The site on this target, a DUF1508 domain-containing protein from a Desulfuromonadales bacterium, posed a mixed chemical problem. Its strands and loops place aliphatic and aromatic side chains among polar and charged ones, so a binder must cover nonpolar surface without stranding polar groups. All structures and binding effects reported here came from prediction, not laboratory measurement.

Target sequence: MMTTKGLPQIEIRRAGSQEFYFVFRLPSDGIFISIFFENISDVTAAIENIQRHSKINEYYLLETTPTEQTYFIFKPKIKGPIGQSTMYDHVSAMKSGLQYMKKHLLSAEIVDLTP

Starting 94-residue minibinder: MKLFARKVEYRGKKSIVLLVRYEGYNAFISLKKKDGKIRITIVAYLSDENGNFKIKSVAIVIPSSSEELEFDEEIEEIIEEELEKLVEELKEEQ

The two are predicted to dock like this:
Amino acid sequence: MMTTKGLPQIEIRRAGSQEFYFVFRLPSDGIFISIFFENISDVTAAIENIQRHSKINEYYLLETTPTEQTYFIFKPKIKGPIGQSTMYDHVSAMKSGLQYMKKHLLSAEIVDLTP
Amino acid sequence: MKLFARKVEYRGKKSIVLLVRYEGYNAFISLKKKDGKIRITIVAYLSDENGNFKIKSVAIVIPSSSEELEFDEEIEEIIEEELEKLVEELKEEQ
């Protein structure tokens, strides 16, 4: 049975009246999660921005924690970060998630799950 | 300071992600259960209007005998204390 679960999706979600965000699933149970936006228009604009720039290496900031977990952040050139990945225990896993995002984010279906 | 918890992993109930937005700060908080322990990772961002930003993170590991990851009051207190420290450190880096 074919389902849309076989295709990459960006999910818009709402946590509160002014707390909209999006998620994009990555392999190996990873996820990219945005910051909160105040309204649907702002989160939609953020998605368009990250999709348009999804293949540009310089917008991905690679970081480590004090216990050497790794993750990546997406930051537009003149704005603060849009969001970040989950934590990885190995750089190779983080880079695999990063490559998946660069490959699939632009063509991902946007699904509005807000109530 | 209040965050919603979003379980981003259904298998085994072993991870929780929390997001915070408060007075110019954003924080990403990851809780993962592994090998009888809970790893709490906090990443805090401070941004200005021009897109400059600062970031700091901390990771705390506490023992856990439960098979499932539960967000309880003790864990919430640890997160609030550590996040407050990170925010103060970010302010001092100006």

Each variant was compared with its parent, the best design up to that point. Residues belong to the binder unless marked as the target's.

## Variant 1: L19W, F28Y, V58F

L19 packed on target Y21, I33 and F36, and F28 on target I33, Q84 and M87; V58 grazed target P66. Predicted binding was worse than the parent's. Y28 kept its partners and F58 made no steady contact. W19 hydrogen-bonded to the target S34 backbone but left target Y21, suggesting a poorer fit for the large ring.

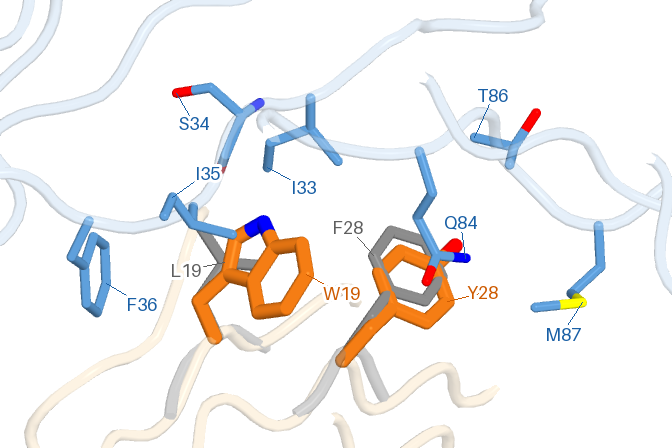
L19W and F28Y near target I33, S34, F36 and M87, with old side chains gray, new ones orange and target residues blue. The close-ups each come from a single predicted structure, whose polar contacts are dashed; a bond that most other predictions lack is treated as absent in the text.

## Variant 2: E9R, L19I, S47I

E9 had no steady contact, L19 lay against target Y21, I33 and F36, and S47 skimmed target G80 and P81. These mutations brought a steep decline in predicted binding. The binder docked differently, with R9 hydrogen-bonded to target Q84, I19 on target M87 and I47 on target D29, obscuring individual effects.

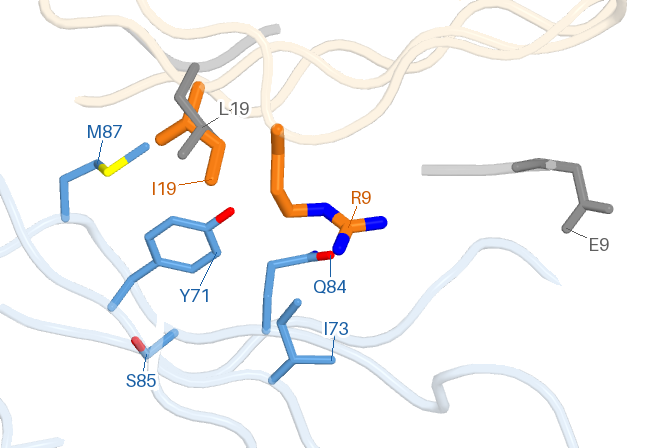
E9R and L19I near target Y71, I73, Q84 and M87, with the old binder overlaid on the new pose.

## Variant 3: E9A, K32M, F53K

E9 lacked a stable partner, K32 brushed target M87, and F53 rested on target L61, K75 and P81. The predicted result was impaired binding. A9 reached target Y21 and M32 touched little. K53 kept the same neighbors, but a cation probably suited this nonpolar patch beside a target lysine less well.

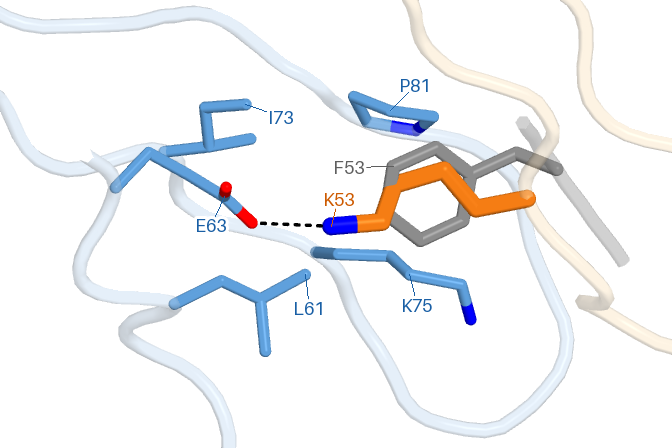
F53K beside target L61, K75 and P81.

## Variant 4: I55L, S57N, A59S

I55 packed on target Y71 and A59 on target T67, while S57 lightly touched target T64–P66 and Y71. This variant was predicted to bind about as well as the parent and was not retained. N57 hydrogen-bonded to target Y71 and the T64 backbone, and S59 to target T67. Looser packing by L55, or the cost of displacing water, may have offset these bonds.

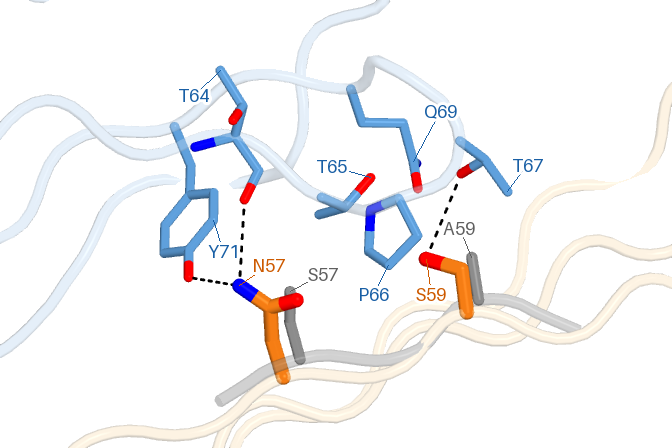
S57N and A59S near target T64, T65, T67 and Y71.

## Variant 5: S30Q

S30, in the third strand, made only slight contact with target M87. The modelled interaction benefited, and this variant became the parent. Q30 packed on target T86 and M87 and hydrogen-bonded to the latter's backbone, while F28 gained target T86. Glutamine apparently spanned a gap too wide for serine.

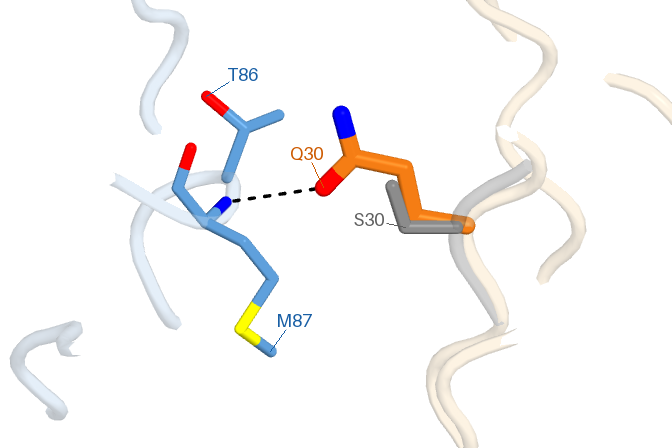
S30Q beside target T86 and M87.

## Variant 6: R21Y, R39L, N50I

R21 hydrogen-bonded to the target Q18 backbone and packed on target F36. R39 lay on target Q69 and formed a salt bridge with target D89; loop residue N50 grazed target I78. Against the parent, computed binding was worse. All three replacements made only marginal contact, so the arginines' polar bonds were probably lost without compensation.

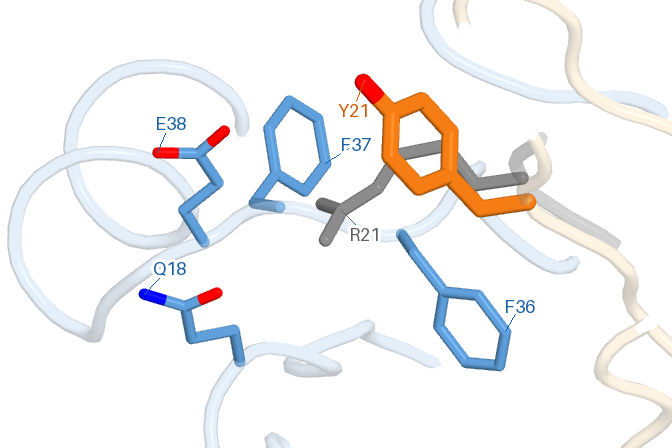
R21Y near target Q18 and F36.

## Variant 7: N26D, F28W, Q30M

N26 packed on target I35, F28 on target I33, Q84, T86 and M87, and Q30 on target T86 and M87. Introducing the three mutations lowered predicted binding. The pose shifted: D26 left target I35, W28 lost target M87, and M30 moved to target I35 and F36. Losing the Q30 backbone hydrogen bond plausibly contributed.

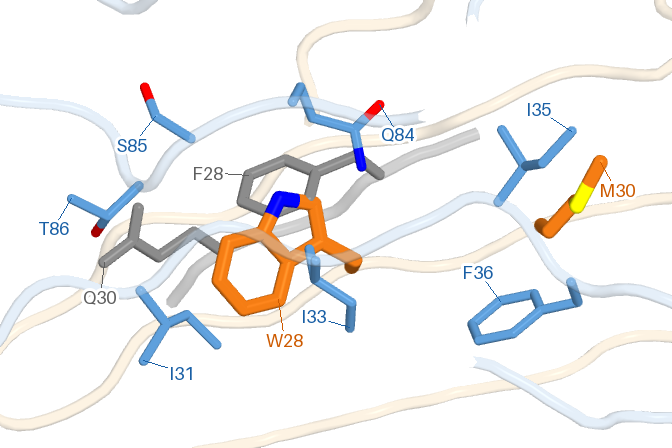
F28W and Q30M near target I33, I35, F36 and T86.

## Variant 8: L19F

L19, in the second strand, contacted target Y21, I33 and F36. With phenylalanine there, predicted binding was severely impaired. F19 packed on target I35 and F36 but lost target Y21 and I33, and the salt bridge from R11 to target D29 disappeared. Both residues are hydrophobic, so shape probably decided the result.

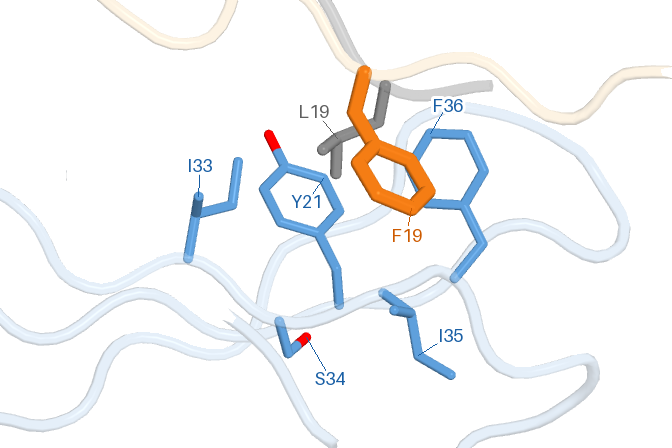
L19F among target Y21, I33, I35 and F36.

## Variant 9: A5S, K7A, R11L

In the first strand, A5 and K7 had no steady contacts, while R11 paired with target D29 but sat near the like charge of target R25. This variant was predicted to bind better and became the parent. S5 hydrogen-bonded to target E19, A7 packed on target Y21 and F36, and L11 on target I31. E9 gained target R13 and Y21, although R6 lost contacts. Closer packing and relief of repulsion may both have helped, but no mutation was tested alone.

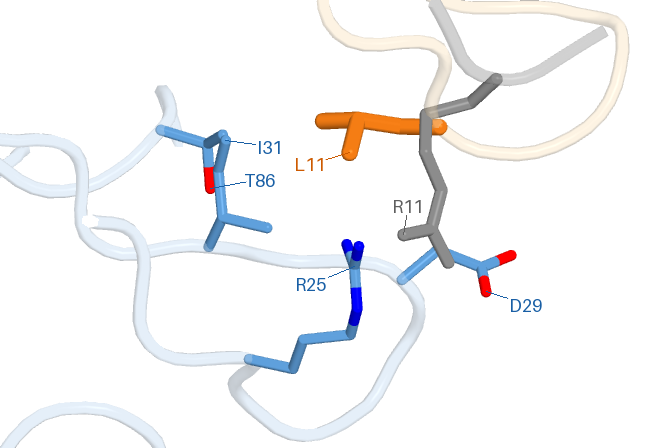
R11L near target R25, D29 and I31.

## Variant 10: F53Q

F53, in the fifth strand, covered target L61, K75 and P81. The predicted interaction suffered. Q53 lost target L61, and the backbone hydrogen bond from G51 to target K75 disappeared. The ring probably provided nonpolar coverage that steadied this part of the interface.

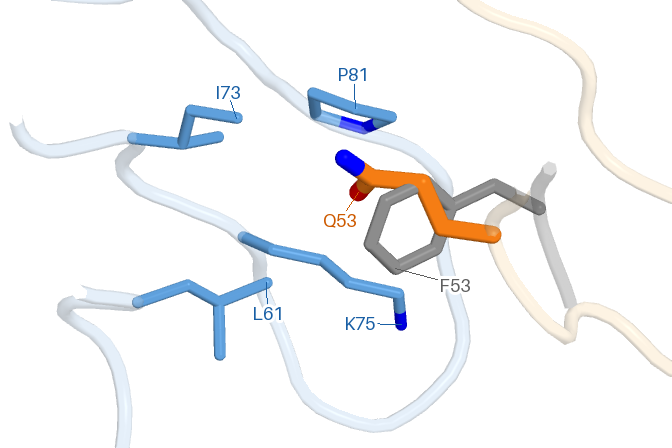
F53Q near target L61, K75 and P81.

## Variant 11: L19W, R39L, N50V

L19 packed on target Y21, I33, I35 and F36, R39 engaged target Q69 and D89, and N50 skimmed target I78. Modelled binding was worse than the parent's. W19 reached target Q84 but again left target Y21, L39 lost the salt bridge, and V50 remained peripheral. Either loss could have been responsible.

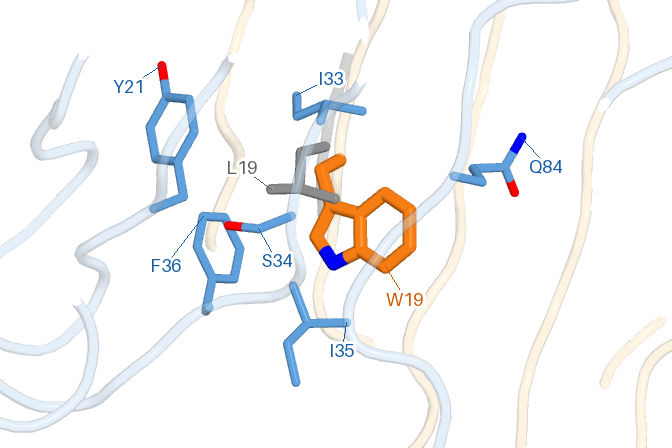
L19W among target Y21, I33, F36 and Q84.

## Variant 12: F28R, K34H, S47E

F28 lay against target I33 and Q84–M87, K34 paired with target D89, and S47 brushed target G80 and P81. The mutations produced a large decline in predicted binding. R28 hydrogen-bonded to the backbone of target I33 and S34, and E47 to that of target G80. These bonds apparently could not replace most of the aromatic packing and the K34 salt bridge.

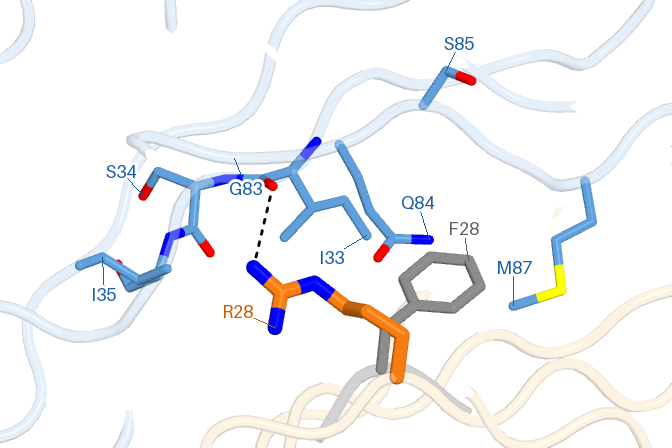
F28R near target I33, S34, Q84 and M87.

## Variant 13: R6M, V20F, F28S

R6 grazed target A15 and F36, V20 grazed target F36, and F28 spanned target I33 and Q84–M87. The predicted effect was a marked impairment. M6 and F20 stayed marginal, S28 retained only target Q84, and K34 lost its salt bridge. A gap left by the missing ring was the likeliest cause.

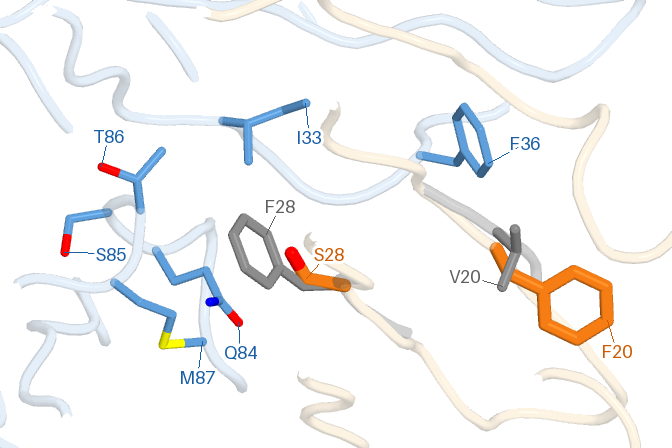
F28S and V20F near target I33, F36, Q84 and M87.

## Variant 14: R39Y, F53R, I55V

R39 contacted target Q69 and D89, F53 packed on target L61, K75 and P81, and I55 lightly touched target Y71 and I73. This variant was expected to bind less well. V55 packed on target I73, but Y39 exchanged the salt bridge for packing on target T67. R53 lost target P81 and placed positive charge near target K75, probably unfavorably.

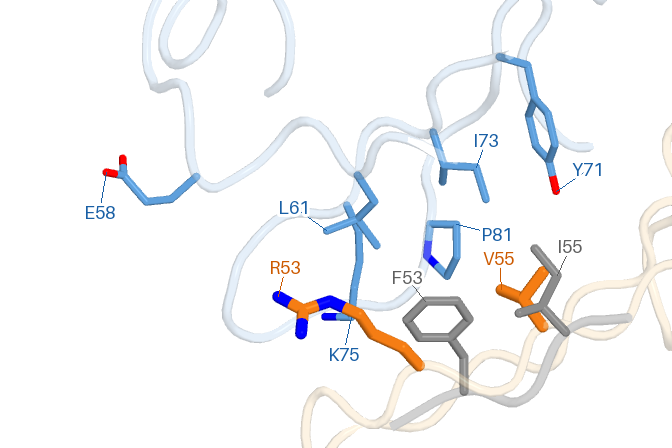
F53R and I55V near target L61, I73, K75 and P81.

## Variant 15: R21T

R21 rested on target F36. Predicted binding was essentially unaffected, and the parent was kept. The binder adopted another pose, however, with T21 just reaching target M87. The contacts did not explain the similar result.

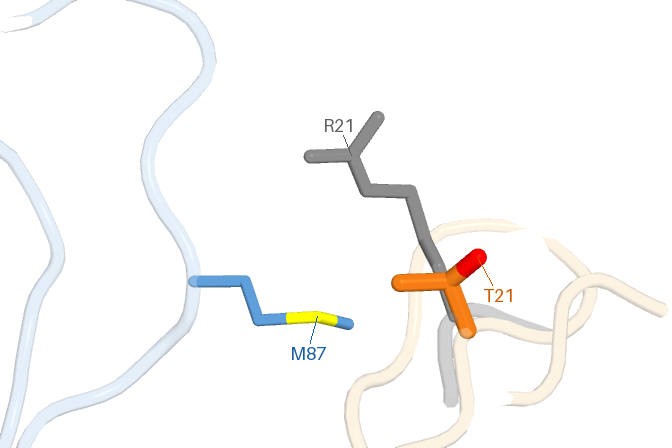
R21T near target M87, with the old binder overlaid on the new pose.

## Variant 16: F53W

F53 sat on target L61, K75 and P81. Computed binding was equivalent to that of the parent, which was kept. W53 preserved these contacts and added target I73, suggesting that the patch accepted either aromatic ring but gained little from extra size.

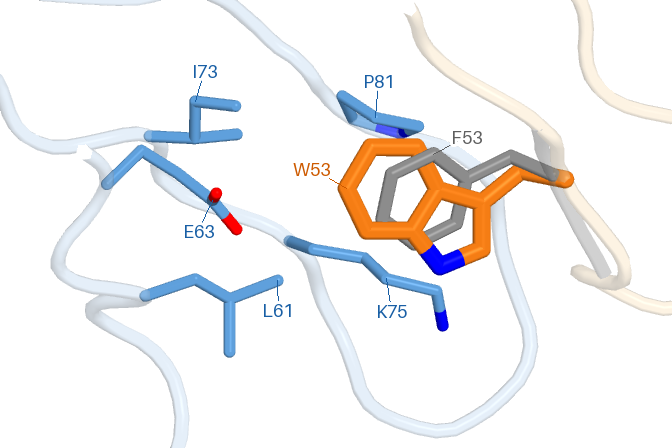
F53W beside target L61, I73, K75 and P81.

## Variant 17: S57A

S57 made glancing contact with target T64–P66. The mutation brought no appreciable shift in predicted binding and was not retained. A57 packed on target T65, and the serine hydroxyl appeared dispensable.

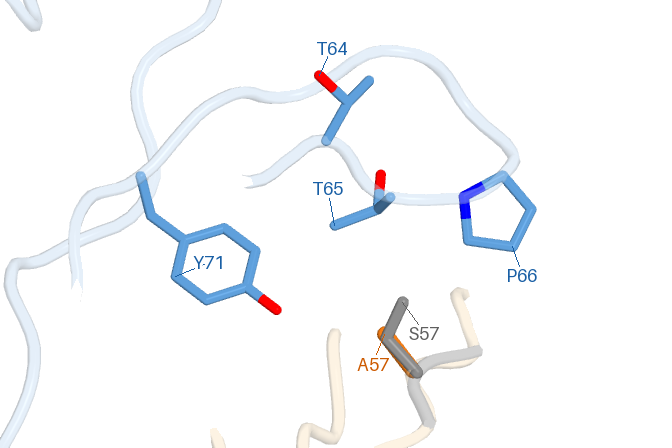
S57A near target T64, T65 and P66.

## Final design and target preferences

The best design was variant 9, carrying A5S, K7A, R11L and S30Q. It was predicted to bind better than the starting design, with a confidently modelled interface.

Final sequence: MKLFSRAVEYLGKKSIVLLVRYEGYNAFIQLKKKDGKIRITIVAYLSDENGNFKIKSVAIVIPSSSEELEFDEEIEEIIEEELEKLVEELKEEQ

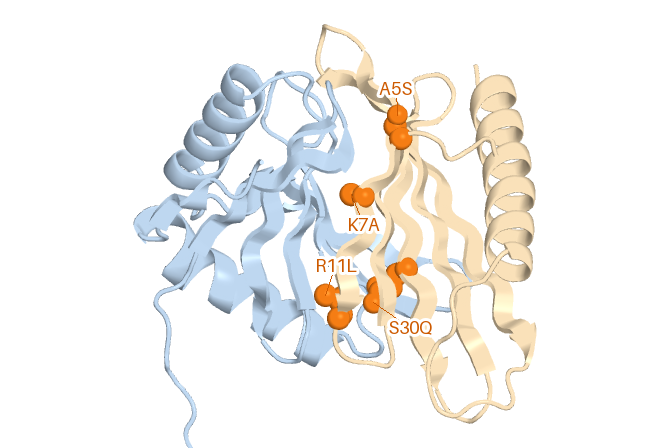
The final complex, with the target pale blue, the binder pale orange and side chains differing from the start as orange spheres.

The predictions favored three hydrophobic anchors: leucine at 19 against target Y21, I33, I35 and F36; phenylalanine at 28 across target I33 and Q84–M87; and phenylalanine or tryptophan at 53 over target L61, K75 and P81. Around these, they favored glutamine at 30 to reach the target M87 backbone, and the combination of small residues at 5 and 7 with leucine at 11 beside target I31. Positive charge at 34 and 39, facing target D89, also appeared worth keeping, although these positions and position 28 were changed only alongside others.

The predictions disfavored aromatic rings at 19, polar or cationic residues at 53, and trading broad packing at 28 for hydrogen bonds. Extra hydrogen bonds at 57 and 59 brought no net predicted gain. Overall, the modelled site preferred closely fitted nonpolar side chains, bordered by polar groups that reached a complementary partner.